Researcher: The target is a head-tail joining protein from Rhodanobacteraceae: MTTAAPEFNALDDELFGEFAEQCSIVRGTDAPVITRCLVDDGAQTLGQHGRIIGNKRVLTFIKSEWSPARADQITVRGAMRKVDEILIDDGYTVQAVMHG

The starting design is a 63-residue minibinder: SRRDQIAKFIARYFLENGPDLPQEDYIDLVAEGLKRMGMSYKSEKEMRDYISETIDEVKKELQ

In silico complex, binder last:
Amino acid sequence: MTTAAPEFNALDDELFGEFAEQCSIVRGTDAPVITRCLVDDGAQTLGQHGRIIGNKRVLTFIKSEWSPARADQITVRGAMRKVDEILIDDGYTVQAVMHG
Amino acid sequence: SRRDQIAKFIARYFLENGPDLPQEDYIDLVAEGLKRMGMSYKSEKEMRDYISETIDEVKKELQ
Repeated sequence: MTTAAPEFNALDDELFGEFAEQCSIVRGTDAPVITRCLVDDGAQTLGQHGRIIGNKRVLTFIKSEWSPARADQITVRGAMRKVDEILIDDGYTVQAVMHG
Repeated sequence: SRRDQIAKFIARYFLENGPDLPQEDYIDLVAEGLKRMGMSYKSEKEMRDYISETIDEVKKELQ
């Protein structure tokens, strides 16, 4: 047995504590929400079928803190971008690809 | 880089908190951790070589 989801969920918590950045999220006409996410700007990003989708920003959230959806307006590092697609949702964390 | 910082953090997490494991098992754990954080690589070989080097580096630091 190499891994179990609960052990990685503990690692996720540690990573968020160390590396997550504050962000502001607007969904439709709702009041803005302040939360945290992990930001990755520097890698080639693969879509669900392994297709390279470019060097887009990928944001990772703890799902119970925020579950991103297409068109959420997320401001982090001083720039607002809209969610393009949900890349991975494993039940504990959710990864979203942002429009460039 | 931030990616390097994250990779070293994950490696240290498993080296400090887990049982003593073969290098390949640590590579599998760190690879899964990086993928969960949205990190991607050009190829599996490049990812695993990078992770192996990172693990070795952290092992030196922990001695």

Where do they meet?

Modeller: Binder helix 1 lies along a helical stretch of the target presenting Phe8, Leu11, Leu15 and Phe19. Helix 2 and the following loop reach from target Phe8 to the strands bearing Leu38, Asp40 and Gln95. Acidic residues border this hydrophobic patch. All structures and outcomes here are computed, with no measured affinity behind them.

Researcher: What does p.Leu29His + p.Arg36Met do to the binder?

Modeller: It scores far below the starting design, our baseline, and yields no reliable pose. Both original helix 2 residues touch target Phe8, and Arg36 also forms salt bridges with target Asp12 and Asp90. Losing that charge is a plausible cost, though the edits are not separated.

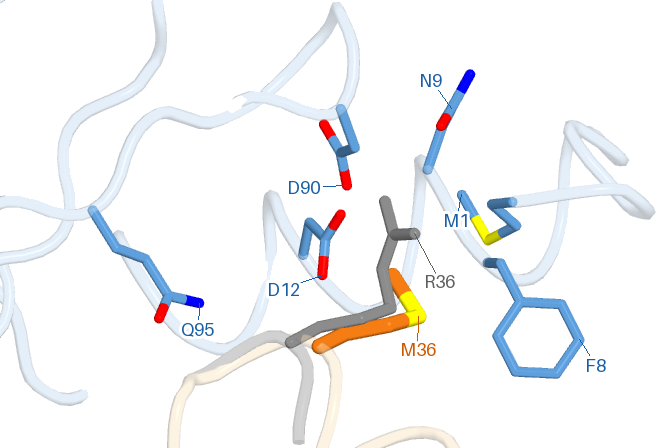
The p.Arg36Met edit near target Phe8, Asp12 and Asp90, with the old side chain gray, the new one orange and target residues blue. Dashes in these pictures mark polar contacts in a single prediction; the text counts only contacts that most of the models share.

Researcher: And p.Phe9Lys + p.Tyr13Asp, in helix 1?

Modeller: The predicted effect is negative, and the placement becomes uncertain. Phe9 lies against target Glu14, Leu15, Glu18 and Phe19, and Tyr13 against Leu11 and Glu14. Charged replacements probably cover the hydrophobic residues poorly.

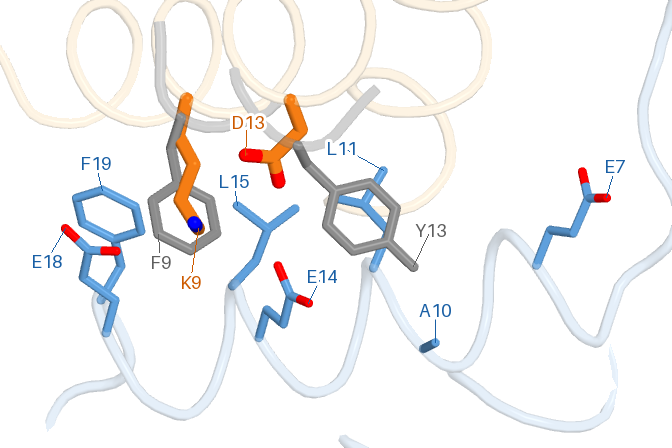
The p.Phe9Lys + p.Tyr13Asp edits beside target Leu11, Glu14, Leu15 and Phe19.

Researcher: What about p.Arg2Gln + p.Leu29Arg?

Modeller: This design is predicted to strengthen binding and becomes the baseline. Arg2 contacts target Phe19 and Glu21 but sits near the like-charged Arg77. Neutral Gln2 gives up those contacts and hydrogen bonds to Arg77 instead. Arg29 keeps touching target Phe8, reaches Thr3 and adds a salt bridge with Glu7. The backbone of binder Met37 also gains a hydrogen bond to target Thr60. Better charge matching at either position could explain the gain.

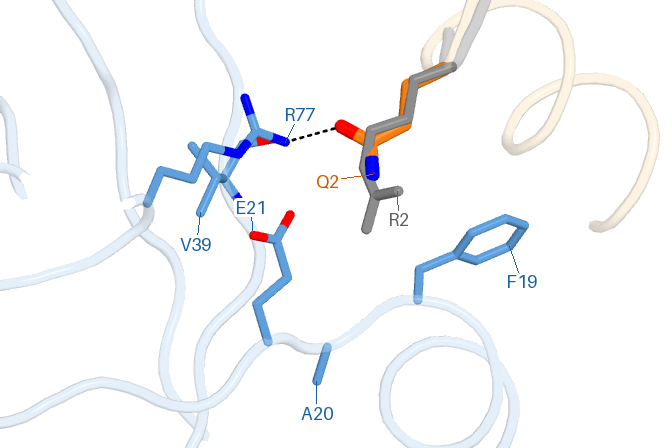
The p.Arg2Gln edit near target Phe19, Glu21 and Arg77.

Researcher: How does p.Phe14Asp + p.Met37Leu fare?

Modeller: It is predicted to destabilize the complex greatly, leaving no dependable pose. In the baseline, Phe14 covers target Glu7, Phe8 and Leu11, while Met37 meets Asp12, Leu15 and Leu38. A carboxylate in that largely nonpolar spot is the likelier problem, but Leu37 may contribute.

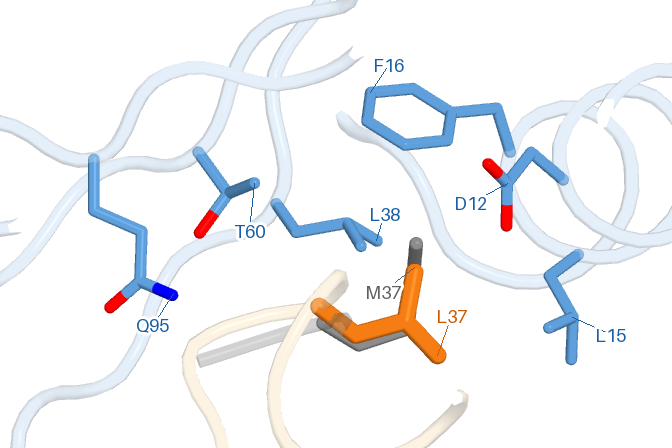
The p.Met37Leu edit near target Asp12, Leu15 and Leu38.

Researcher: What happens with p.Glu32Asp?

Modeller: It scores below the baseline. Either residue touches target Phe8 from helix 2, so the contacts offer no explanation. Aspartate's shorter reach or lower helix propensity may matter.

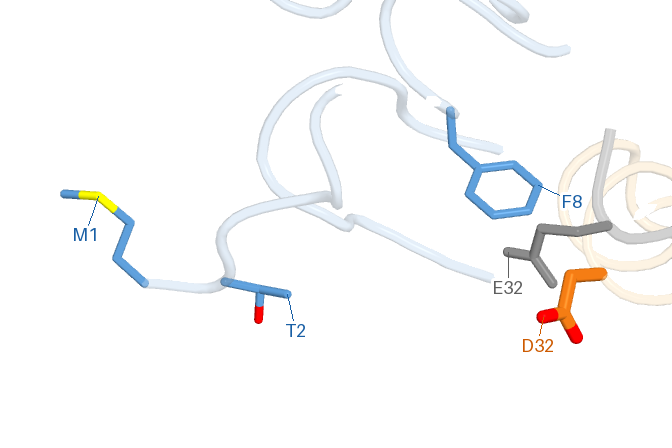
The p.Glu32Asp edit beside target Phe8.

Researcher: And p.Ile10Val?

Modeller: The predicted effect is neutral, so Ile10 stays. The smaller valine still reaches target Leu11 and Leu15 from helix 1. Binder Met37 loses its bond to target Thr60 and Met39 its contact with Asp40, at no evident cost.

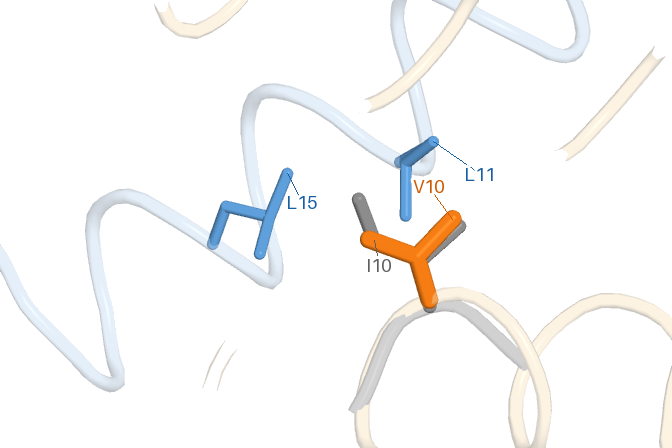
The p.Ile10Val edit facing target Leu11 and Leu15.

Researcher: What about p.Phe14Leu + p.Glu32Lys?

Modeller: The pair is predicted to weaken binding sharply. Lys32 still meets target Phe8, but Leu14 makes no lasting contact, suggesting it cannot fill the ring's space. Binder links to target Arg77, Asp40 and Thr60 also disappear. The charge reversal may share responsibility.

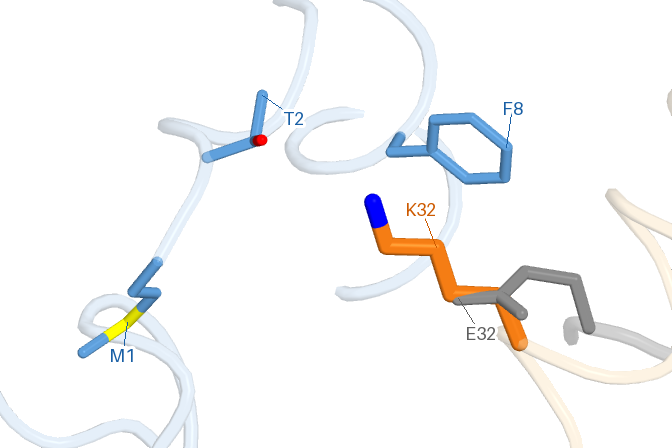
The p.Glu32Lys edit beside target Phe8.

Researcher: How about p.Arg3Lys + p.Met39Leu?

Modeller: The predicted effect is negative, and the binder shifts. Lys3, though still positive, loses arginine's salt bridge with target Asp40, and loop residue 39 moves from Asp40 to Phe19. Binder Arg12 gains a salt bridge with target Glu14, but Ile10 leaves Leu11 and Leu15. The new contacts apparently do not compensate.

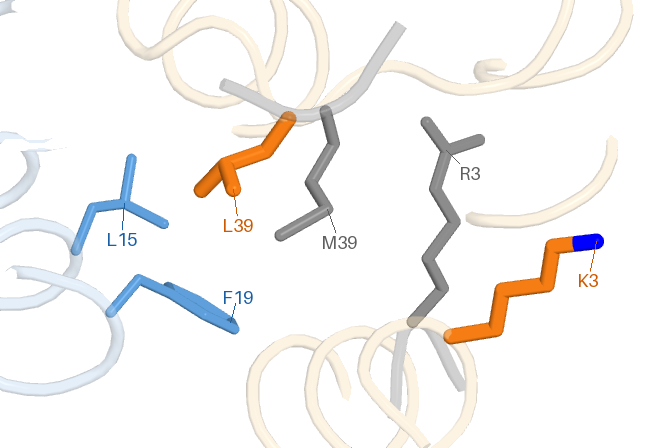
The p.Arg3Lys + p.Met39Leu edits with target Leu15 and Phe19, the old binder overlaid on the new pose.

Researcher: What does p.Ile10Leu + p.Met39Ile do?

Modeller: It scores far below the baseline. Leu10 retains target Leu11 and Leu15, while Ile39 has no stable contact in place of methionine's with Asp40. Binder Phe14 loses target Phe8, and Arg36 its hydrogen bond to Asn9. The altered shapes may disturb neighbouring packing.

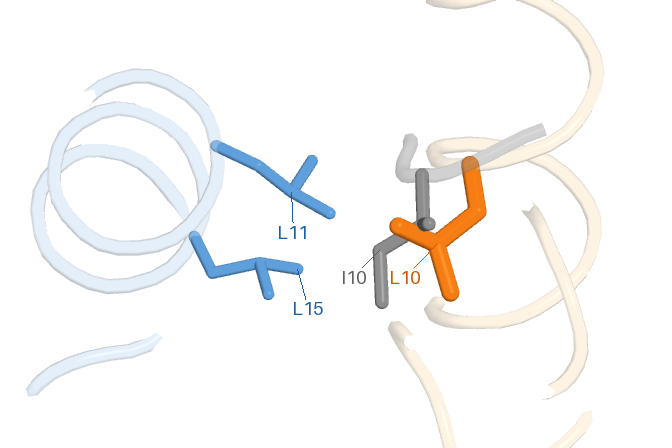
The p.Ile10Leu edit facing target Leu11 and Leu15.

Researcher: And p.Lys42Ala?

Modeller: The prediction is essentially unchanged, and Lys42 stays. This loop position only grazes target Gln44 with either side chain, so there is probably little to lose.

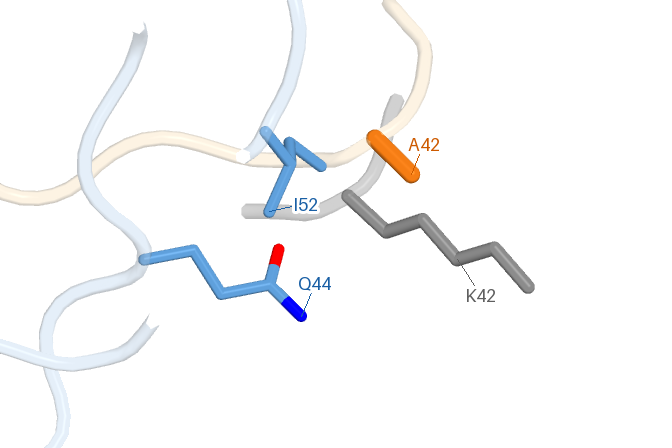
The p.Lys42Ala edit near target Gln44 and Ile52.

Researcher: What about p.Tyr13Phe + p.Lys35Met?

Modeller: The predicted effect is strongly negative, with no trustworthy pose. Tyr13 rests against target Leu11, and Lys35 bonds to Gln95 through its backbone. The replacements could in principle keep both, so these contacts leave the drop unexplained.

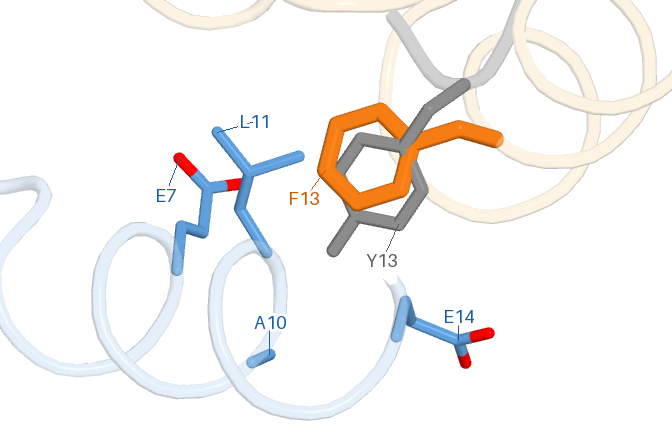
The p.Tyr13Phe edit near target Leu11 and Glu14.

Researcher: How does p.Arg3His + p.Ile10Met compare?

Modeller: It is predicted to destabilize the complex. The shorter, mostly neutral His3 loses the salt bridge with target Asp40, and Met10 keeps Leu11 but not Leu15. Binder Arg36 also parts from target Asn9 and Asp12. Either edit could be responsible.

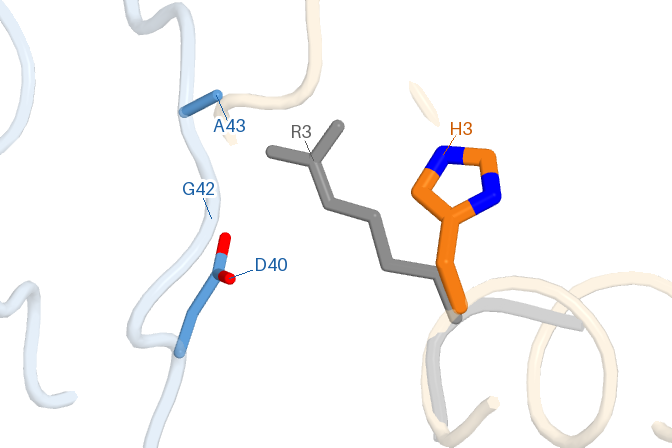
The p.Arg3His edit near target Asp40 and Gly42.

Researcher: And p.Met37Ile?

Modeller: It scores above the baseline and replaces it. Ile37 drops the contact with target Asp12 but keeps Leu15, Leu38 and the backbone bond to Thr60. Neighbouring Arg36 gains a backbone hydrogen bond to target Thr93. A compact, branched side chain may seat helix 2 better against the strands.

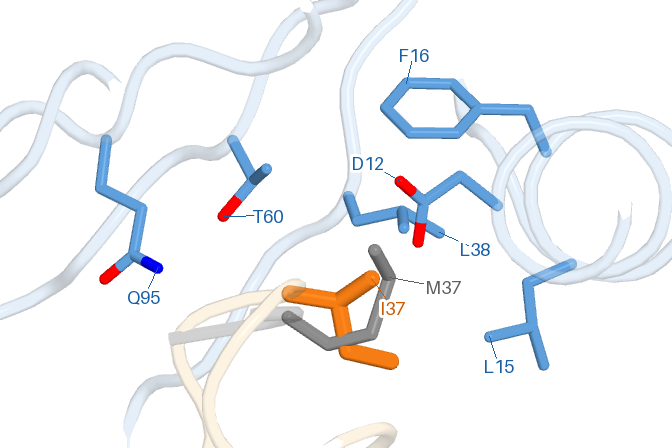
The p.Met37Ile edit near target Asp12, Leu15, Leu38 and Thr60.

Researcher: What happens with p.Tyr13His?

Modeller: This edit is predicted to weaken binding. His13 still touches target Leu11 and even adds a hydrogen bond to Glu14. Perhaps the smaller, more polar ring shields Leu11 less well, and an exposed hydrogen bond does not repay that.

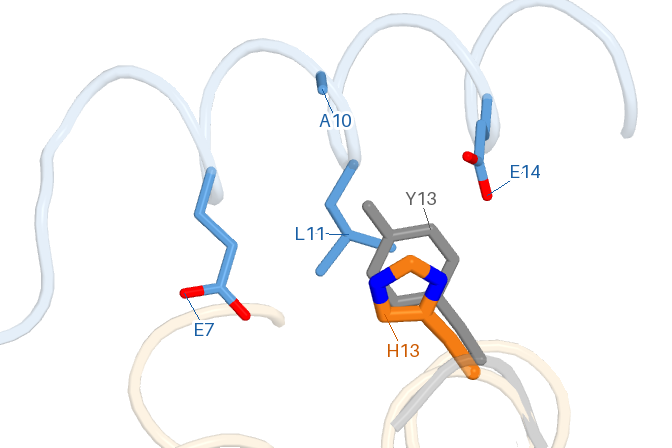
The p.Tyr13His edit beside target Leu11 and Glu14.

Researcher: What about p.Met39Ile alone?

Modeller: It is predicted to stabilize the complex and is carried forward. Like methionine, Ile39 lies against target Asp40, and binder Arg3 now also touches Gly42. A less flexible side chain may steady the loop. The earlier drop with this edit therefore points to Leu10 or the combination, although that design also lacks Ile37.

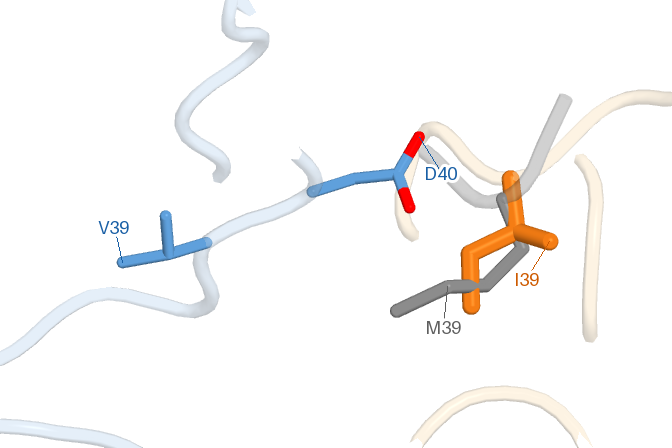
The p.Met39Ile edit beside target Val39 and Asp40.

Researcher: And p.Phe9Ala + p.Ile37Met?

Modeller: The design scores below the baseline. Ala9 keeps only target Phe19, losing Glu14, Leu15 and Glu18. Met37 adds target Asp12 and Phe16, but Arg36 loses its bond to Thr93 and Arg29 its contact with Phe8. Removing the ring and undoing a favorable edit probably both count.

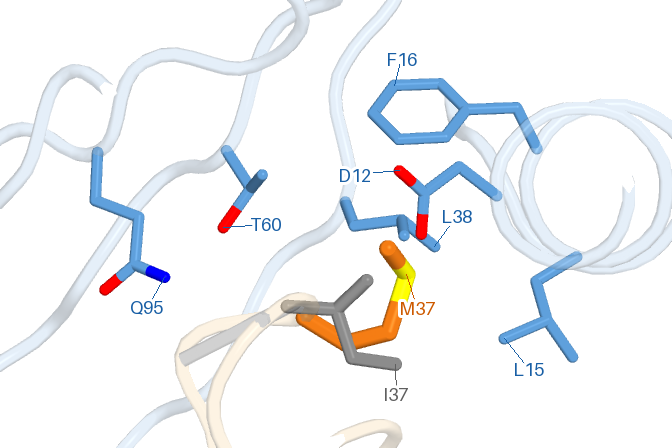
The p.Ile37Met edit near target Asp12, Leu15, Phe16 and Leu38.

Researcher: Which design is best overall?

Modeller: The one carrying p.Arg2Gln + p.Leu29Arg + p.Met37Ile + p.Met39Ile, which scores far above the start and has a confidently predicted interface: SQRDQIAKFIARYFLENGPDLPQEDYIDRVAEGLKRIGISYKSEKEMRDYISETIDEVKKELQ

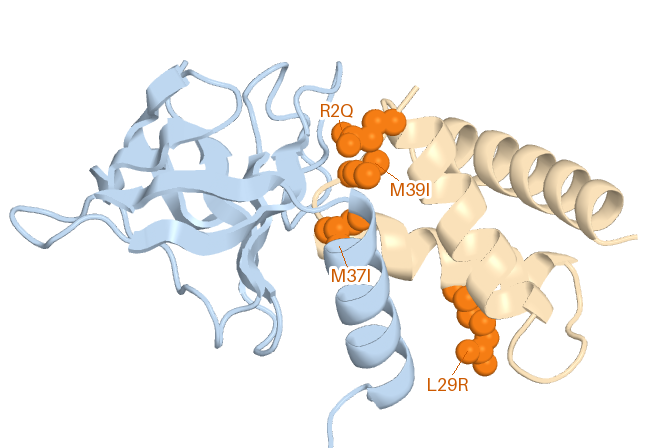
The final complex, with the target pale blue, the binder pale orange and side chains differing from the start as orange spheres.

Researcher: So what does this target want from a binder?

Modeller: The predictions favor hydrophobic cover for target Phe8, Leu11, Leu15, Phe19 and Leu38. The binder supplies it with aromatic Phe9, Tyr13 and Phe14, plus Ile6, isoleucine or valine at 10, and isoleucine at 37. Isoleucine also suits loop position 39.

Around that patch, they favor binder arginines facing target acids: Arg3 with Asp40, Arg29 with Glu7, and Arg36 with Asp12 and Asp90. Neutral Gln2 suits target Arg77, and the backbone of binder residues 35 to 37 bonds to target Gln95, Thr93 and Thr60. Much of this evidence comes from paired edits, so individual contributions remain inferred.

The predictions argue against shrinking or charging the binder's aromatic positions, replacing Arg3 or Arg36, and shortening Glu32 to aspartate.